Substitutions in a minibinder against a Sulfolobaceae peptidase M23 domain-containing protein

Target sequence: MLVSYFSSGFPSHVRIKALDISSCREYFYSPFDGEIFHIEKFFVGRPNKFSKVNYDYLILAKVKNKIIKILHVEPFLNEGDKINKGEIIGKFLENPYTGGDFLHAHIEGIKISFPKITNYDERGIGVIVNVYESYFDVKLKTYSSAGNLRGLGCCGGLLNASLPYSGYGGIIGKEVSHVKIGNTIFHIAKRRRNLTLFEIKKGLIRNWEYESTFKVLEGSPIFIGPLFEAILSYKGFPLIRFFFKTNLSIGDEIDVWKTISSMWTRSFTLW

Starting binder sequence: GREEIRRAFLAFLRELKRYVGDRDRANVRRIDRLLRLASRGNLSKEEIEAVQDGIVDVANRGDMQVIEMSANFMLHLPDVD

Co-folded model of the target and the binder:
């Protein structure tokens, strides 16, 4: 199961109260038994280049006396419908909120805790598995593990982030004192059990509406563009999406760190 | 402490309300409810969580600026003891 905690700039992710269940497939399959009791459609911000629709849904489900919130899914079910685990809830939306991220459902109402790092491998060797006009996807052959959770090894743990674009991310599996990615040393914003949250600069968490625009902070312009999203997997292979056109083909081997380094300066400038 | 958190809520929610303005009356009402709750002295741990949950609800229905303002605020909010 593909997951992400810190590649989204939504406040519930920053609070460690949300996770994304990511997928390479069109439909969201329910990870739980429950009952849908609220569906609310609403319009969302201005389209970005990845948006196919300008709306989203808030879905509330009752699961064992808990309320689960689901966003970024157009439901095929109705209020009052029961859900069995493995059933299709709906299709993933590509809207201004989701941007160029891997297809995902945003989930709130689950208690989140992180396992400790159990195997550290930072080599970053992967294979191209999808190629699109403006991005390509890489499946990691070498990865770090925190129990059953697997991810790109960085900085002593598993890297989960959309960088440099979102302006923040997480190292899972360890509370570290140093985070350097590309040519940037990140500020440690917060530590929790088996987690380090880092940021480029205070106040710079971003979402896809600003995919390549300047932001003025304390009188200084800054540019932070998209380069990659690194997500995690339980027992499977972690994935990385690179937000640029490649001349490589599906099946080609890639060094993730060389790829990041070659493009980092183009995607990141503090003025 | 809890009083530092309460003052941070008031400052943030006022800024958020000013940004949202008349464009989204439903979210302004949500923000006003949170301002009333945060204006109480001696917030319990449960009340602090409720204000945070309310800010998330505002952000989940907001534009990207509302989402970014809320996320940046949450990242630096002190812990409840």
């Amino acid at each position: 199961m593909l997951v992400s905690y810190f590649s989204s700039g939504f406040p519930s992710h920053v609070r460690i109260k949300a996770l994304d269940i990511s997928s390479c497939r069109e439909y969201f399959y329910s990870p739980f038994d429950g009952e849908i009791f609220h569906i609310e459609k609403f319009f969302v911000g201005r389209p970005n280049k990845f948006s196919k629709v300008n709306y989203d849904y808030l879905i509330l489900a009752k699961v064992k006396n808990k309320i689960i919130k689901i966003l970024h899914v157009e439901p095929f079910l109705n209020e009052g419908d029961k859900i069995n685990k493995g059933e299709i809830i709906g299709k993933f939306l590509e809207n201004p909120y989701t941007g160029g991220d891997f297809l995902h459902a945003h989930i709130e109402g689950i208690k989140i805790s992180f396992p400790k790092i159990t195997n550290y491998d930072e080599r970053g060797i992967g294979v191209i598995v999808n190629v699109y006009e403006s991005y390509f996807d890489v499946k990691l052959k070498t990865y770090s593990s925190a129990g059953n959770l697997r991810g790109l090894g960085c900085c002593g743990g598993l890297l989960n982030a959309s960088l440099p674009y979102s302006g923040y991310g997480g190292i899972i599996g360890k509370e570290v004192s140093h985070v350097k990615i590309g040519n940037t040393i990140f500020h440690i914003a917060k530590r929790r059990r088996n987690l380090t949250l880092f940021e480029i600069k205070k106040g710079l968490i971003r979402n896809w509406e600003y995919e390549s625009t300047f932001k003025v902070l304390e009188g200084s312009p800054i540019f932070i563009g998209p380069l990659f999203e690194a997500i995690l997997s339980y027992k499977g292979f972690p994935l990385i999406r690179f937000f640029f056109k490649t001349n490589l083909s599906i099946g080609d081997e890639i060094d993730v760190w060389k790829t990041i380094s070659s493009m980092w300066t183009r995607s990141f400038t503090l003025w | 402490g809890r009083e530092e958190i309460r003052r941070a809520f008031l400052a943030f929610l006022r800024e958020l309300k000013r940004y949202v303005g008349d464009r989204d009356r439903a979210n302004v009402r949500r923000i006003d409810r949170l301002l009333r709750l945060a204006s109480r002295g001696n917030l319990s741990k449960e009340e602090i969580e409720a204000v945070q949950d309310g800010i998330v609800d505002v952000a989940n229905r907001g534009d990207m600026q509302v989402i970014e303002m809320s996320a940046n605020f949450m990242l630096h909010l002190p812990d409840v003891d």

All structures and binding effects described here are predicted by computation, not measured in the laboratory.

1. The R61D/E68H mutant is expected to be a weaker binder than the starting design, which remains the parent. In helix 3, binder R61 forms a salt bridge with target E40, whereas D61 finds no lasting partner. In helix 4, H68 retains the contacts of E68 with target R206 and N207 and adds I205. The bridge from binder D57 to target K69 is also lost. Broken charge pairs may explain the decline, but the two substitutions are not separated.

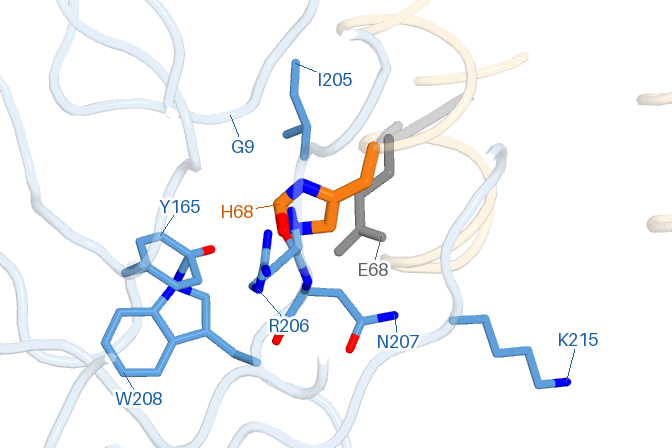
E68H near target I205, R206 and N207, with the old side chain in gray, the new one in orange and target residues in blue. In every panel, a dashed line is a polar contact in that particular model; some don't hold up in repeat predictions, and the text doesn't count them.

2. R61L is less likely to bind than the parent, by the model. Leucine rests against target F42 but gives up the salt bridge with E40, suggesting that a nonpolar contact cannot replace the charge pair here.

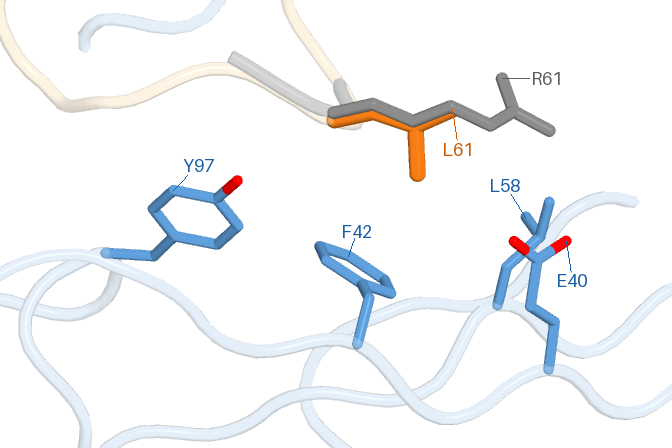
R61L with target E40, F42, L58 and Y97.

3. D57P/R61H is expected to be a much weaker binder. Neither new residue holds a contact, so helix 3 loses its bridges to target K69 and E40, and binder N60 releases target L71 and E108. Proline, which lacks a backbone amide hydrogen, may also distort the helix, although its share of the loss is unknown.

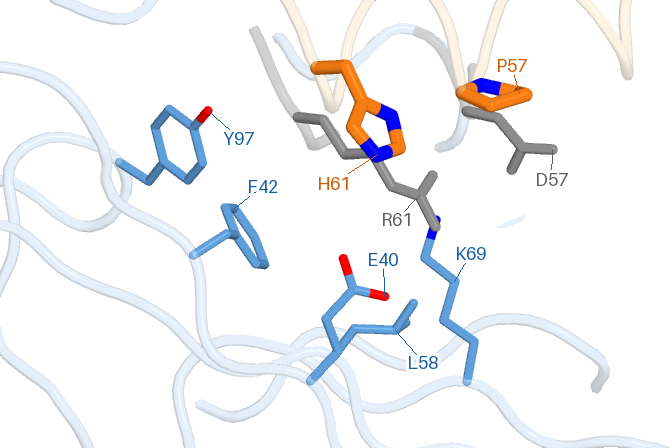
D57P/R61H with target E40, F42 and K69.

4. With S70P, the model makes binding far less likely. Binder S70 lies against target P11 in the parent, but the mutant cannot be placed reliably on the target. A proline within helix 4 probably disrupts the backbone that presents several interface residues.

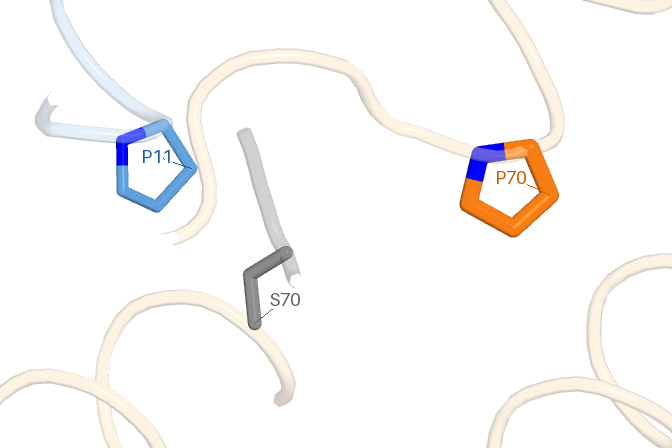
S70P beside target P11, with the mutant laid onto the parent's pose.

5. L75A is expected to give a much weaker binder. In helix 4, L75 fits among target V14, A189, L197, E199 and I205, while the mutant has no well-defined binding position. Alanine is presumably too small to fill this largely hydrophobic site.

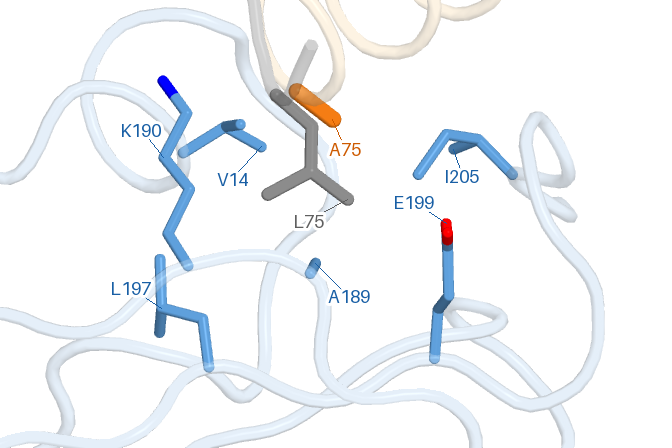
L75A among target V14, A189, L197, E199 and I205.

6. The A59I mutant is far less likely to bind, by the model. Binder A59, in helix 3, sits against target P11, and with isoleucine the arrangement of the complex becomes uncertain. A plausible reading is that this spot has room for a methyl group but not a branched side chain.

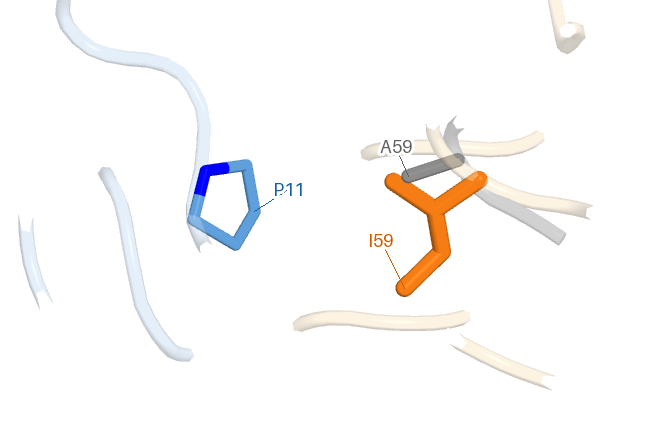
A59I beside target P11.

7. Q65R is expected to bind about as well as the parent and is not kept. Binder Q65, in helix 4, only grazes target E209, and arginine makes no persistent contact, consistent with a position at the edge of the interface.

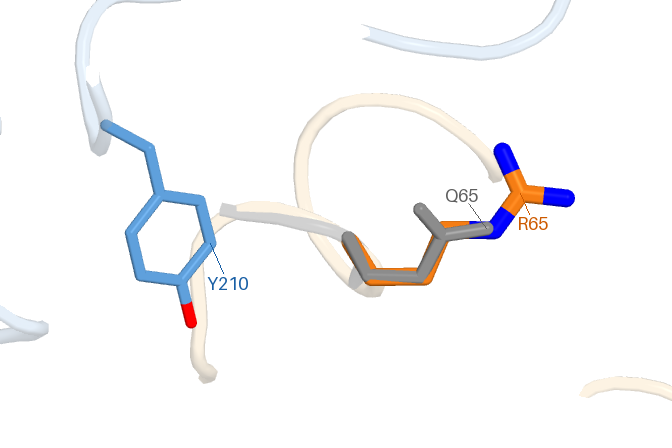
Q65R near target Y210.

8. A71K is more likely to bind, by the model, and becomes the parent. In helix 4, A71 touches target P11 and I205. The longer lysine lies along target G9, V14 and Y168 and hydrogen-bonds to the backbone of S166. Its hydrocarbon stem and amine tip appear to suit a nonpolar surface that ends in a backbone acceptor. Elsewhere, binder N60, I67 and M74 gain packing on the target's G9 to P11 stretch, while binder M64 and E68 lose some of theirs.

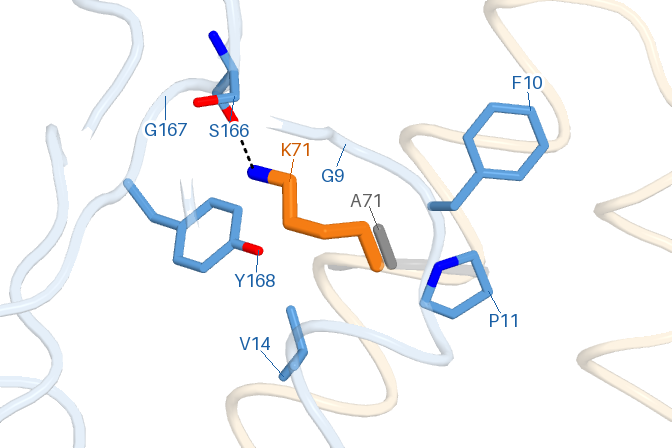
A71K with target G9, V14, S166 and Y168.

9. V56D/E68F is expected to be a stronger binder than the A71K parent, and both substitutions are carried forward. In helix 3, D56 preserves the packing of valine against target S12 and adds a hydrogen bond to its backbone and a salt bridge with R15, despite lying near the like charge of target E108. In helix 4, E68 only brushes target G203, whereas F68 meets G9 and the aromatic Y165 and F214. Either substitution, or both, could account for the gain.

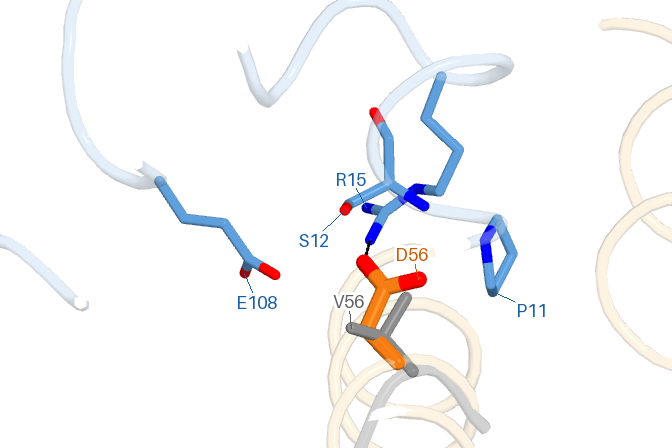
V56D with target P11, S12, R15 and E108.

10. By the model, D56T is less likely to bind than the new parent. Threonine still touches target S12 but loses the bond to its backbone and offers R15 a hydrogen bond in place of a salt bridge. Binder N60 also loses contacts with target K69, L71 and Y97. The carboxylate therefore seems useful, and D56 stays.

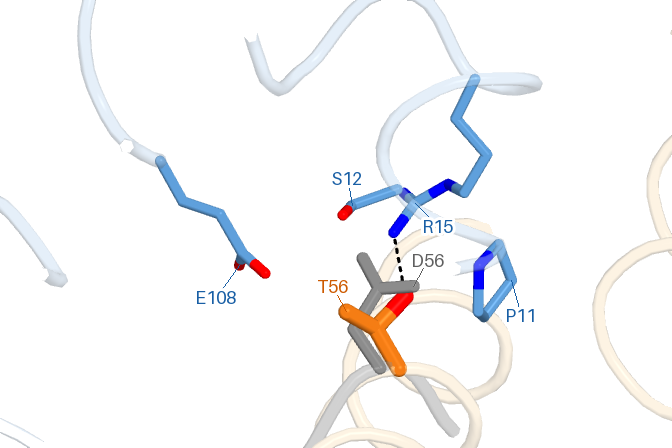
D56T with target S12, R15 and E108.

11. N60D leaves expected binding essentially unchanged and is not adopted. In helix 3, N60 hydrogen-bonds to target K69 and E108. Aspartate forms a salt bridge with K69 but brings a negative charge close to E108, so attraction and repulsion may cancel.

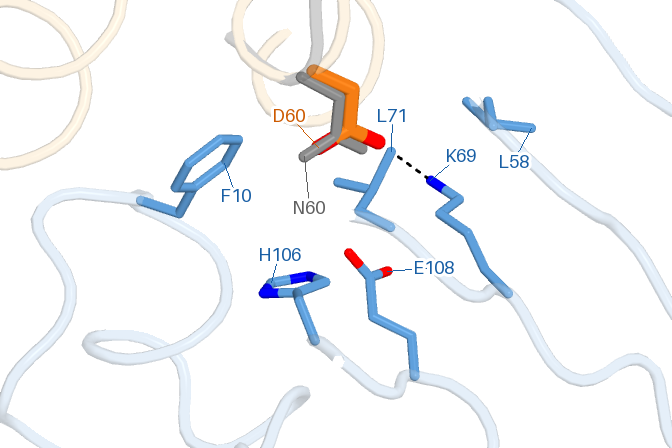
N60D with target K69, L71 and E108.

12. The F68Y mutant is about as likely to bind as the parent, by the model, and F68 is retained. Tyrosine gives up the packing against target G9, Y165 and F214 and only skims I205. The contacts do not explain the neutral result, which suggests that this packing is dispensable.

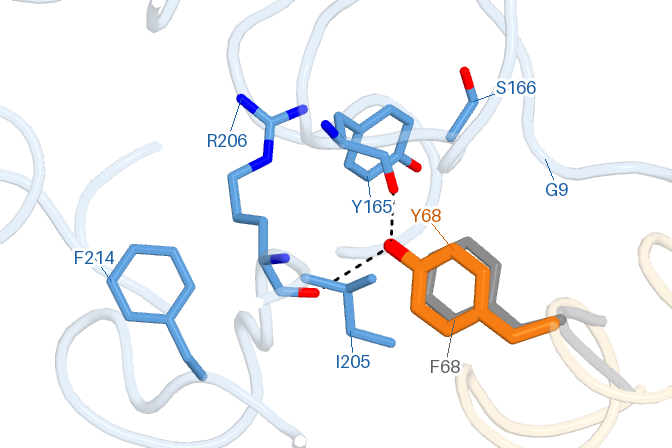
F68Y with target G9, Y165, I205 and F214.

13. From L75Y/L77V, a weaker binder is expected. Y75 keeps the leucine's contacts, reaches target Y168 and hydrogen-bonds to K190 and the F198 backbone. In the following loop, however, V77 loses the backbone hydrogen bond that L77 makes to target K190, and binder Q52 loses its bond to target R15. The bulkier tyrosine may shift the binder, but neither substitution can be singled out.

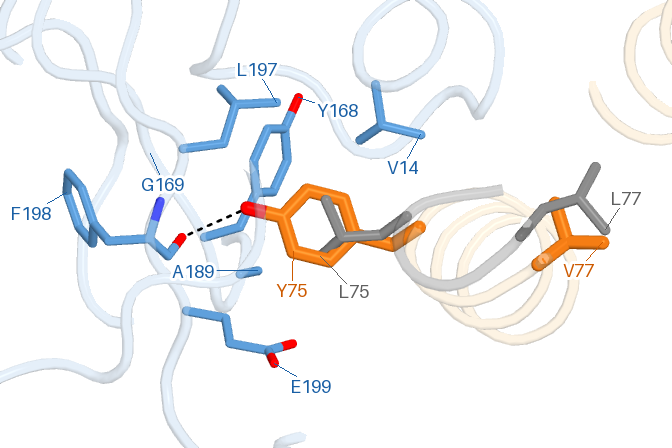
L75Y/L77V with target V14, Y168, A189, L197, F198 and E199.

14. E4R/M64L is expected to bind much like the parent and is not carried forward. Binder position 4, in helix 1, has no stable target contact with either side chain. In helix 4, L64 keeps the contact of methionine with target Y97 and loses that with Y165, apparently at little cost.

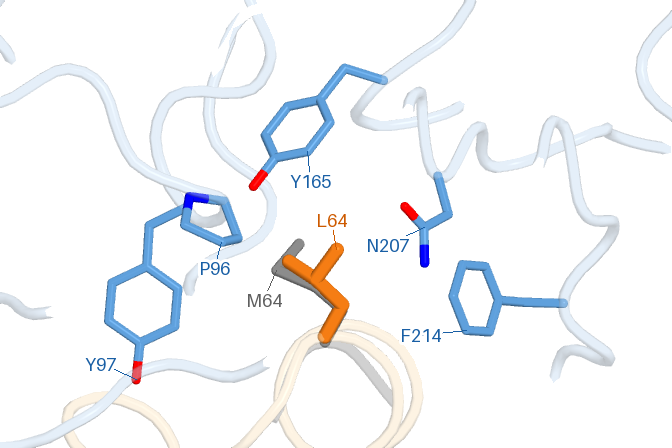
M64L with target Y97 and Y165.

The best design overall is V56D/E68F/A71K. Its interface is predicted with confidence, and it is expected to be a much stronger binder than the starting design.

Final binder sequence: GREEIRRAFLAFLRELKRYVGDRDRANVRRIDRLLRLASRGNLSKEEIEAVQDGIDDVANRGDMQVIFMSKNFMLHLPDVD

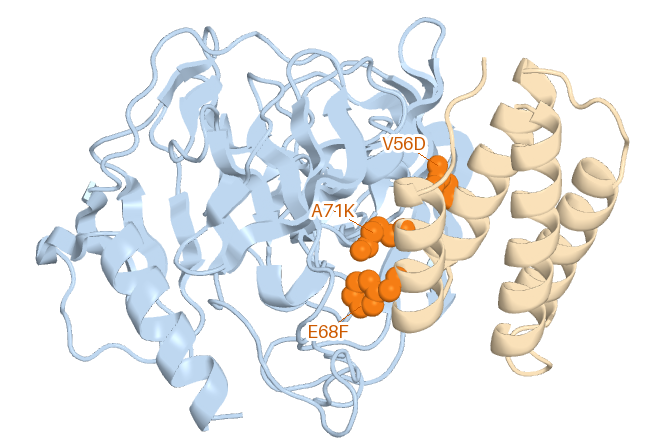
The final complex, with the target in pale blue, the binder in pale orange and the side chains of V56D/E68F/A71K as orange spheres.

The predictions favor a binder whose helix 3 complements the target's charges: D53 and D56 against target R15, D57 against K69 and R61 against E40, with asparagine or aspartate at position 60. On helix 4, they favor a lysine at 71 that reaches the target's S166 backbone and a leucine at 75 for the site lined by target V14, A189 and L197. Binder positions 64 and 65 appear more tolerant, and 68 accepts phenylalanine or tyrosine. They disfavor proline in either interface helix, added bulk at 59 against target P11, a small side chain at 75, and removal of the charge at 56 or 61.